Scientist: The target is an ImmA/IrrE family metallo-endopeptidase from Bacillota.

Target sequence: MHYHKLLTEYAEIPVKEIELQYGFRGLYRNGHIIIDKLQTNVQKRCVLAEELGHHFKTVGNIIDQTKLNNVRQEKIARRWAYNKLIPLPCFVEAYEYGCSNRFEISEFLNVTEEFLQEALERYIEKYGTYIYHKNLIIQFNPLNIFEKREKRYG

Starting minibinder: MSEEERRRRERRKEIIEEALEIISDLWLQGKIDITQEQLTEILKSIVPILSEEELREIFVEAMRDLFYVR

Predicted starting complex, target first:
């Protein structure tokens, strides 16, 4: 459902599902995505978003003398995936839905807890431990959402 | 590991990586259709690797060089 919707959104990018060996969950090369078919649809959705991040944030077909840049490129691709699957407004939606813990939020967002944790760590790095969004405070560690209360006069 | 053993392993990795680059690009383009078992047999025939563990280690390293891996 959510995984297949993401596939449809990016249908111009060839994606193959096969059984991958040796612990590989996803692969990306030259505009092609391969996903291990022995994963849950939630896992596949997270992996697909990361491989799409490589697709959209790759600096072209560079001969791989730039292996020293692979860590940086992986971070850039993951950040794309976090913003795609866990944009900041989604925490407000999870709060309004009634989610009360990280597991419920990950289920609401249709991502693995691992993926959510990685995204939270990135958002802490970028924004600090909390941000303001309208009348809400989004705290990233521990994950929580509070209403910002105005003092009443009288 | 001795320096000579390291150099031999690196040469085997380079051969496997070059073969994988050619085969994976053809496979992704739809020009060939082989199974993972067939790929393994091809790699074994190109590089006489003494153990399945060494093949696994070199294959994984080569894949990480050729693909963005998750």
């Amino acid at each position: 459902m959510h995984y297949h919707k993401l596939l449809t959104e990016y249908a111009e990018i060839p994606v193959k599902e096969i059984e991958l060996q040796y612990g590989f969950r996803g692969l990306y090369r030259n505009g092609h995505i391969i996903i291990d078919k022995l994963q849950t649809n939630v896992q596949k959705r997270c992996v697909l978003a990361e491989e799409l991040g490589h697709h959209f944030k790759t600096v072209g077909n560079i001969i791989d003398q730039t292996k020293l840049n692979n860590v940086r490129q992986e971070k850039i691709a993951r950040r794309w995936a976090y913003n795609k699957l866990i944009p900041l407004p989604c925490f407000v939606e999870a709060y309004e839905y009634g989610c009360s813990n990280r597991f419920e939020i990950s289920e609401f967002l249709n991502v693995t807890e691992e993926f959510l944790q990685e995204a939270l760590e990135r958002y802490i790095e970028k924004y600090g431990t909390y941000i303001y969004h309208k009348n809400l405070i989004i705290q990233f560690n521990p994950l929580n959402i509070f209403e910002k209360r105005e003092k009443r006069y009288g | 590991m001795s320096e000579e053993e390291r150099r031999r392993r690196e040469r085997r990795k380079e051969i496997i990586e070059e073969a994988l680059e050619i085969i994976s690009d053809l496979w992704l383009q739809g020009k060939i259709d082989i199974t993972q078992e067939q790929l393994t047999e091809i790699l074994k025939s190109i590089v006489p690797i003494l153990s399945e563990e060494e093949l696994r280690e070199i294959f994984v390293e080569a894949m990480r060089d050729l693909f963005y891996v998750r």

The structures and binding effects discussed here may be plausible, but all are computed rather than measured.

What happens in the first mutant, with D33N, E41S and R64G in the binder?

Colleague: Asp33 and Glu41 have no lasting contact with the target, while Arg64 rests on its Phe24. The set is predicted to weaken binding and gives no reliable bound structure. Losing the Phe24 contact is one possible cause.

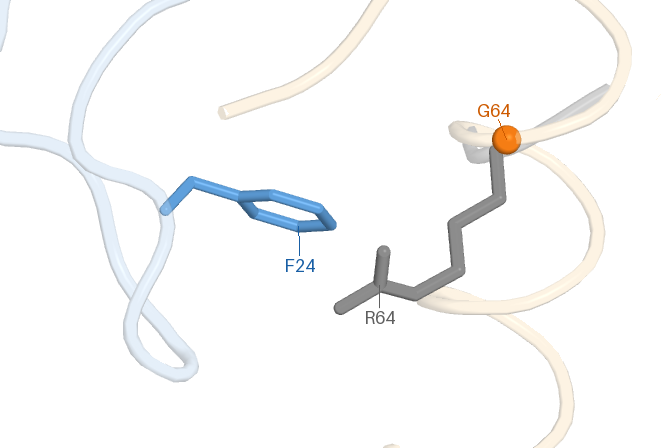
R64G beside target Phe24, with the old side chain gray, the new one orange and target residues blue. Dashes in these pictures mark polar contacts in a single prediction; the text goes by what most predictions agree on, which may be fewer bonds.

Scientist: What about W27I, L66Q and R70D?

Colleague: Trp27 covers target Lys16, Ile18 and Ile34, and Leu66 makes a backbone hydrogen bond to target Arg29. Arg70 pairs with the target backbone at Arg25 and Gly26 and forms salt bridges with Glu50 and Glu118. Predicted binding is much weaker, and the new contacts are uncertain. Aspartate could be repelled by those glutamates, and isoleucine offers less surface than tryptophan.

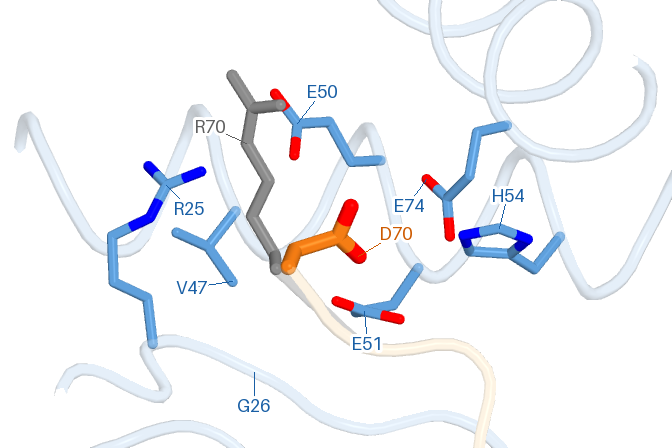
R70D with target residues including Arg25, Glu50 and Glu51.

Scientist: And E21N with D25Y?

Colleague: Glu21 and Asp25, on the binder's first helix, both form salt bridges with target Arg29. Replacing them is expected to hurt. No dependable complex emerges, but neutral side chains probably suit that positive charge less well.

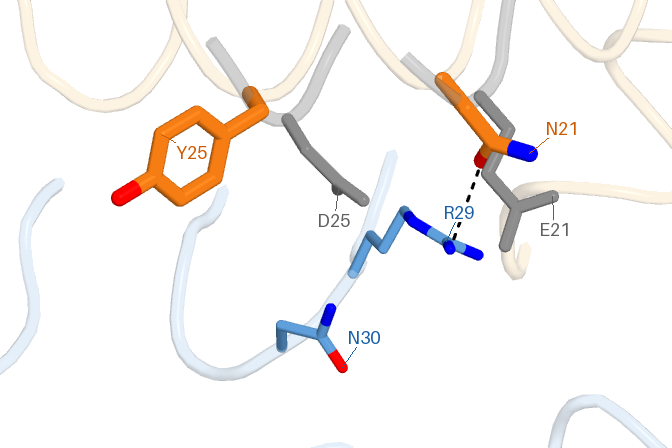
E21N and D25Y near target Arg29 and Asn30.

Scientist: How do W27D, Q36I and V69I fare?

Colleague: Trp27 lies across target Lys16, Ile18 and Ile34, Gln36 meets target Gln21, and Val69 sits against target Phe24 and Leu27. These mutations are predicted to diminish binding sharply, leaving the binder's placement unclear. A charge on the greasy patch beneath Trp27 seems costly, though the other changes may contribute.

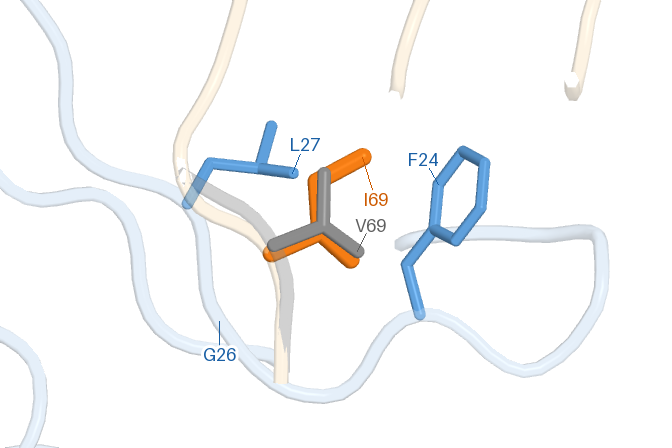
V69I with target Phe24, Gly26 and Leu27.

Scientist: Suppose we combine K13W, V69F and R70D.

Colleague: Lys13 has no stable partner, Val69 touches target Phe24 and Leu27, and Arg70 pairs with target Glu50 and Glu118. This is expected to hurt badly. Without a trustworthy structure, I can only suggest charge repulsion at binder position 70 or crowding at 69.

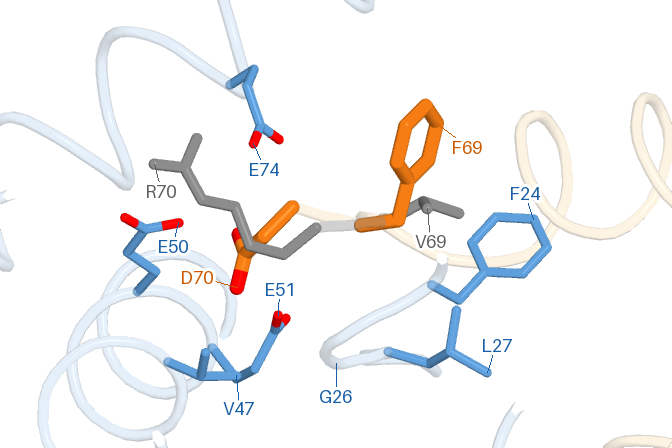
R70D and V69F with target residues including Phe24, Leu27 and Glu50.

Scientist: What do L28V, L66F and V69A do?

Colleague: Leu28 leans on target His32 and Ile34, Leu66 has its backbone hydrogen bond to target Arg29, and Val69 meets target Phe24 and Leu27. Predicted binding is far weaker, with no clear bound arrangement. The smaller side chains at 28 and 69 may leave hydrophobic surface uncovered.

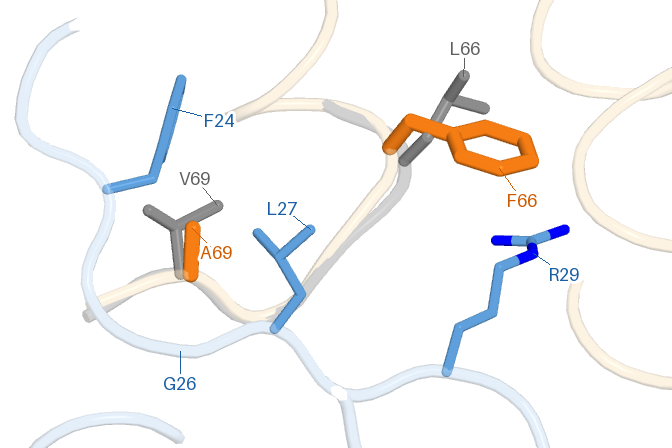
V69A and L66F near target Phe24, Gly26, Leu27 and Arg29.

Scientist: What about R64G by itself?

Colleague: Arg64 lies against target Phe24, and this single change is predicted to weaken binding. The resulting geometry is uncertain, but glycine removes that side chain and may loosen the binder's third helix. It could account for the first mutant's setback too.

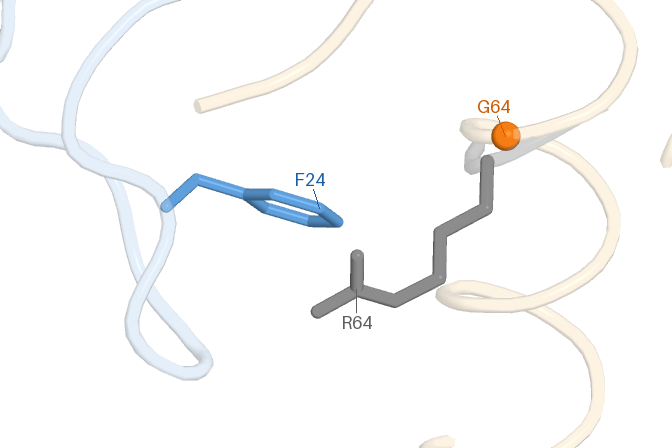
R64G next to target Phe24.

Scientist: And M63Y together with V69Y?

Colleague: Met63 and Val69 both nestle against target Phe24 and Leu27. The pair is predicted to diminish binding greatly, and the binder cannot be placed reliably. Two bulky rings with polar hydroxyls may fit poorly on this shared hydrophobic patch.

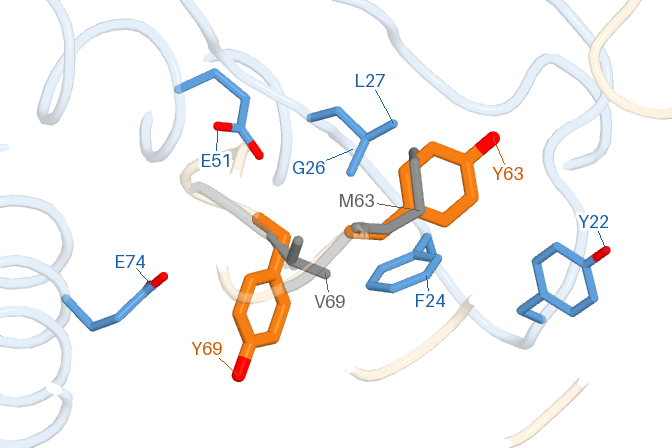
V69Y and M63Y with target residues including Tyr22, Phe24 and Leu27.

Scientist: How does D65Y turn out?

Colleague: Asp65 only grazes target Lys67. Predicted binding is much weaker with tyrosine, and there is no dependable structure to inspect. The contacts do not explain so large an effect.

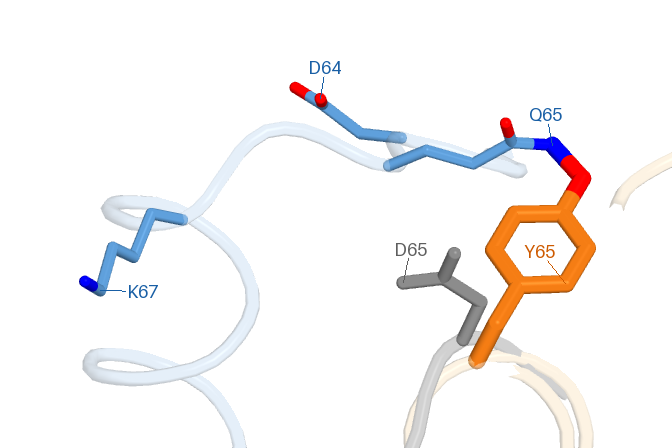
D65Y near target Asp64, Gln65 and Lys67.

Scientist: What follows from S24D, M63F and D65G?

Colleague: Ser24 brushes target Arg29, Met63 contacts target Phe24 and Leu27, and Asp65 just reaches target Lys67. The combination is expected to hurt severely, leaving the complex ill defined. A rigid ring might fit worse than flexible methionine, or glycine might destabilize the helix.

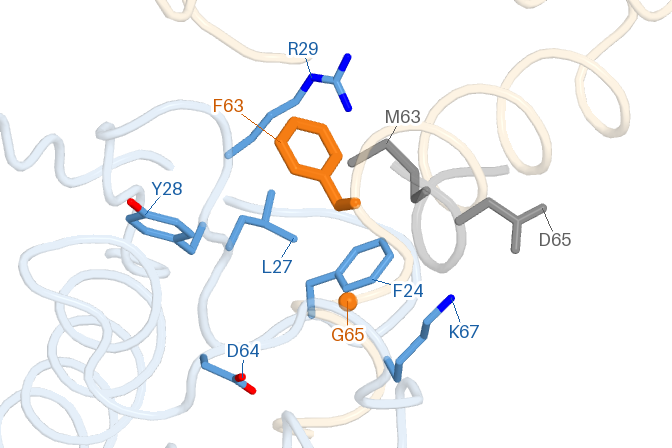
M63F and D65G with target residues including Phe24, Leu27 and Lys67.

Scientist: What about V60Q?

Colleague: Val60 touches target Tyr22 and Phe24. The mutation is predicted to weaken binding. Gln60 keeps both contacts and adds a hydrogen bond to the Tyr22 backbone, which perhaps fails to repay the cost of taking a polar amide out of water.

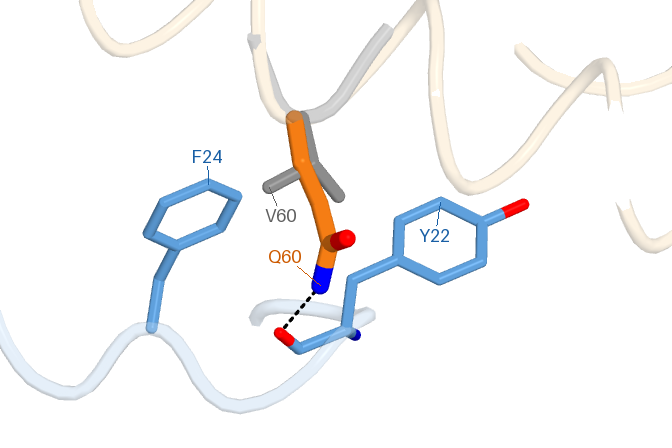
V60Q beside target Tyr22 and Phe24.

Scientist: And Q36F?

Colleague: Gln36, on the binder's second helix, rests against target Gln21. Phenylalanine is predicted to strengthen binding greatly, and this mutant replaces the starting design as the baseline. Phe36 reaches target Leu20, Gln21, Tyr22 and Phe24, although binder Trp27 stops leaning on target Lys16. The ring probably buries hydrophobic loop surface that glutamine leaves exposed.

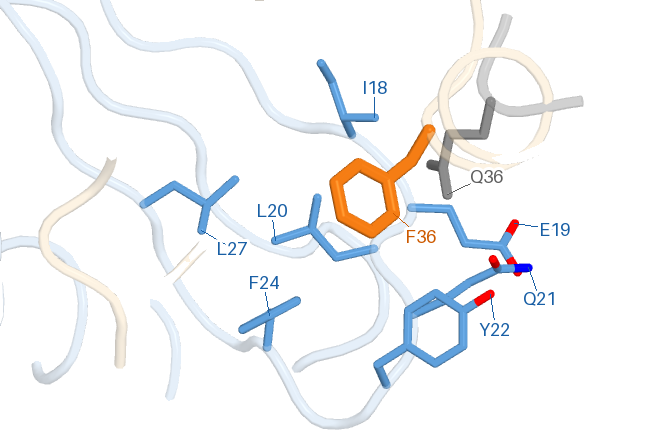
Q36F with target residues including Leu20, Gln21, Tyr22 and Phe24.

Scientist: On that baseline, what do R56E and R70K do?

Colleague: Arg56 touches target Tyr22. Arg70 pairs with target Glu50 and Glu118, and also lies near the target's positive Arg25 and Arg78. Predicted binding is stronger, so both mutations join the baseline. Glu56 still meets Tyr22. Lys70 keeps the backbone pairing and the Glu50 salt bridge, loses Glu118, and is no longer close to Arg78. Reduced repulsion may help, but neither mutation is tested alone.

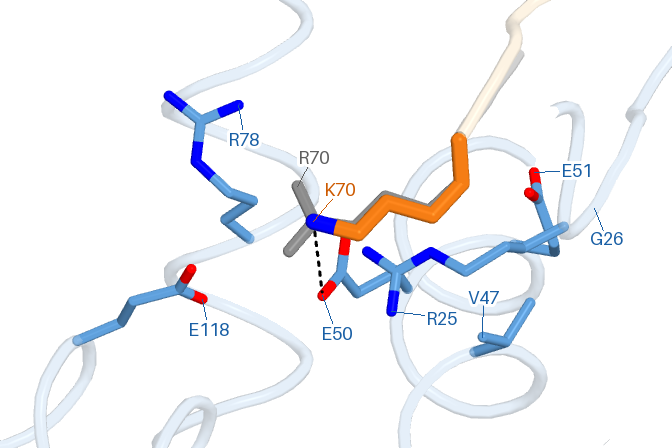
R70K with target residues including Arg25, Glu50, Arg78 and Glu118.

Scientist: How about R7E, L43G and K70S?

Colleague: Arg7 and Leu43 make no persistent target contact, while Lys70 has its salt bridge to target Glu50. Together they are predicted to diminish binding substantially. Ser70 retains the backbone pairing and hydrogen-bonds to target Glu50 and Glu51. Elsewhere, binder Phe36 loses target Tyr22 and binder Met63 loses target Leu27. Glycine may unsettle the second helix, although this mutant cannot separate that from the lost salt bridge.

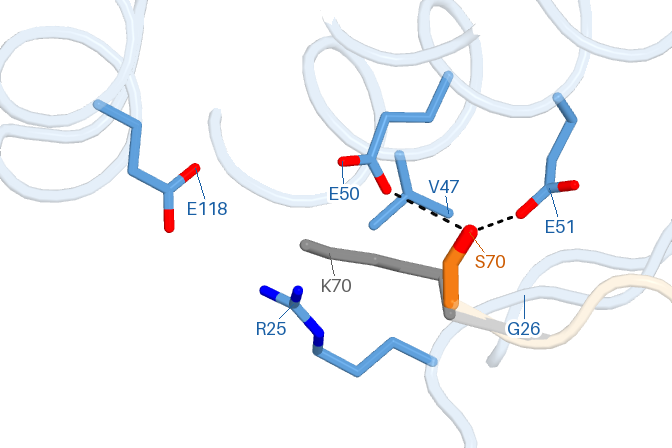
K70S with target residues including Gly26, Glu50 and Glu51.

Scientist: What happens with F36Q, Y68H and K70R?

Colleague: Phe36 covers the target loop around Leu20 and Phe24, and Lys70 engages target Glu50. Tyr68 pairs backbones with target Tyr28 and touches target His54, Thr58 and Gln73. Predicted binding is far weaker. Gln36 merely skims the loop, His68 loses Thr58, and binder Asp25 loses a hydrogen bond to target Asn30, though Arg70 regains target Glu118. Given the effect of Q36F alone, its reversal is the likeliest cause.

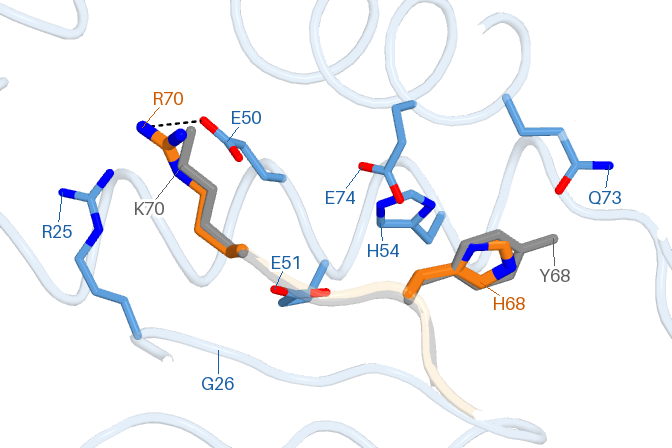
K70R and Y68H with target residues including Glu50, His54 and Gln73.

Scientist: And S24A with V60I?

Colleague: Ser24 lightly touches target Arg29, and Val60 lies against target Tyr22 and Phe24. Predicted binding is about the same, so the baseline stays. Both replacements keep those contacts, while binder Glu21 loses its salt bridge to Arg29 and binder Leu28 its backbone hydrogen bond to target His32. The contacts do not explain why those losses leave no mark.

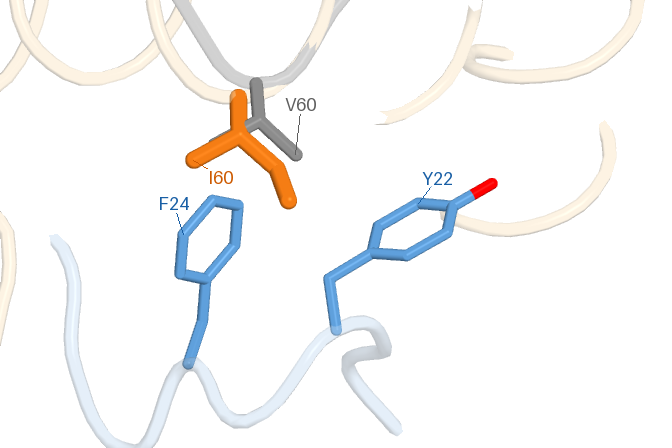
V60I beside target Tyr22 and Phe24.

Scientist: What about Q29N, T40I and K70S?

Colleague: Gln29 grazes target His32, Thr40 skims target Gln21 and Tyr22, and Lys70 pairs with target Glu50. This set is predicted to boost binding and becomes the baseline. Asn29 remains marginal, Ile40 settles against Tyr22, and Ser70 hydrogen-bonds to target Glu50 and Glu51. Binder Phe36 loses Tyr22, and binder Asp25 its hydrogen bond to target Asn30. Ile40's hydrophobic contact may supply the gain, though it is not isolated. Serine is evidently tolerable here, which casts more suspicion on L43G in the earlier K70S mutant.

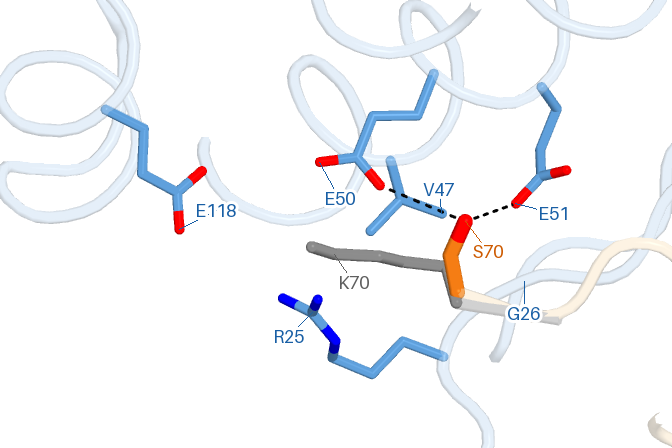
K70S with target residues including Arg25, Glu50 and Glu51.

Scientist: What does V60I do alone on this baseline?

Colleague: Val60 still contacts target Tyr22 and Phe24. Predicted binding is essentially unchanged, and valine stays. Isoleucine meets the same rings, so its extra carbon seems to add little.

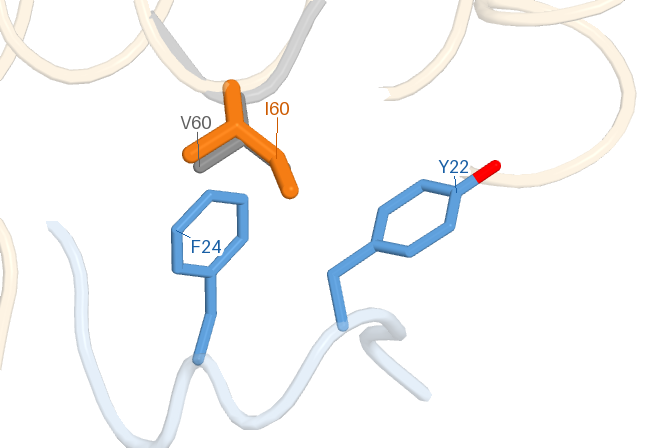
V60I with target Tyr22 and Phe24.

Scientist: And M63S with D65N?

Colleague: Met63 sits on target Phe24 and Leu27, while Asp65 now has no consistent partner. The pair is expected to hurt a great deal. Ser63 keeps Phe24 but loses Leu27, and Asn65 gains a backbone hydrogen bond with target Leu68. Binder Phe36 and Phe59 also pick up target Tyr22 and Phe24, respectively. Losing methionine's hydrophobic reach may outweigh these gains, but every mutant that replaces Asp65 fares badly, so either change could be responsible.

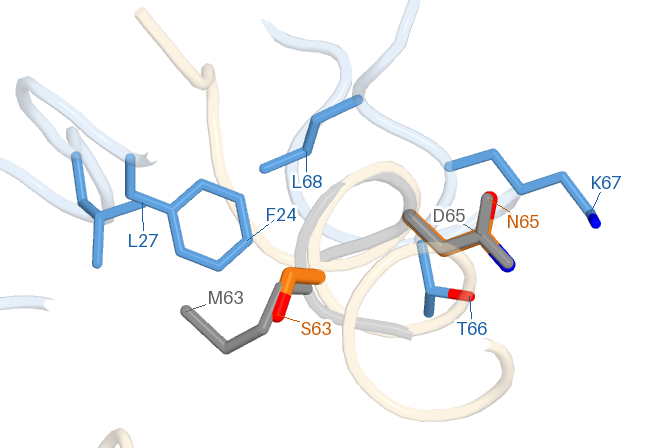
D65N and M63S with target residues including Phe24, Leu27 and Leu68.

Scientist: Which design comes out best overall?

Colleague: The one carrying Q29N, Q36F, T40I, R56E and R70S, whose predicted binding is much stronger than the starting design's.

Its sequence is: MSEEERRRRERRKEIIEEALEIISDLWLNGKIDITFEQLIEILKSIVPILSEEELEEIFVEAMRDLFYVS

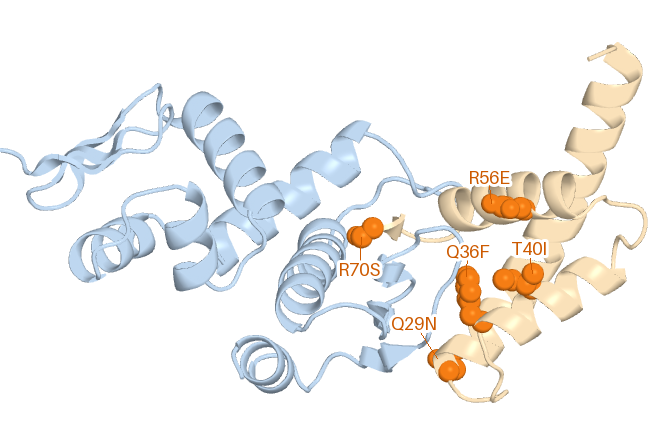
The final complex, with the target pale blue, the binder pale orange and side chains that differ from the start as orange spheres.

Scientist: So what does this target want from a binder?

Colleague: The predictions favor hydrophobic cover for target Leu20, Tyr22, Phe24 and Leu27. Binder Phe36 has the clearest support, and it shares that surface with Ile40, Phe59, Met63, Phe67, Val69 and either valine or isoleucine at 60. Binder Trp27 and Leu28 cover a second patch around target Ile34, while acidic side chains at 21 and 25 face target Arg29.

The favored designs also pair the binder's terminal strand with the target backbone, Tyr68 with target Tyr28 and position 70 with target Arg25 and Gly26. Lysine or serine at 70 can engage target Glu50, so a salt bridge there appears optional.

The predictions argue against glutamine at binder position 60, glycine at 64 and tyrosine at 65. Less directly, the combined mutants caution against other helix glycines, aspartate at 70, and replacing Trp27, Met63, Asp65 or Val69. They favor keeping hydrophobic contacts well fitted over trading them for an extra hydrogen bond.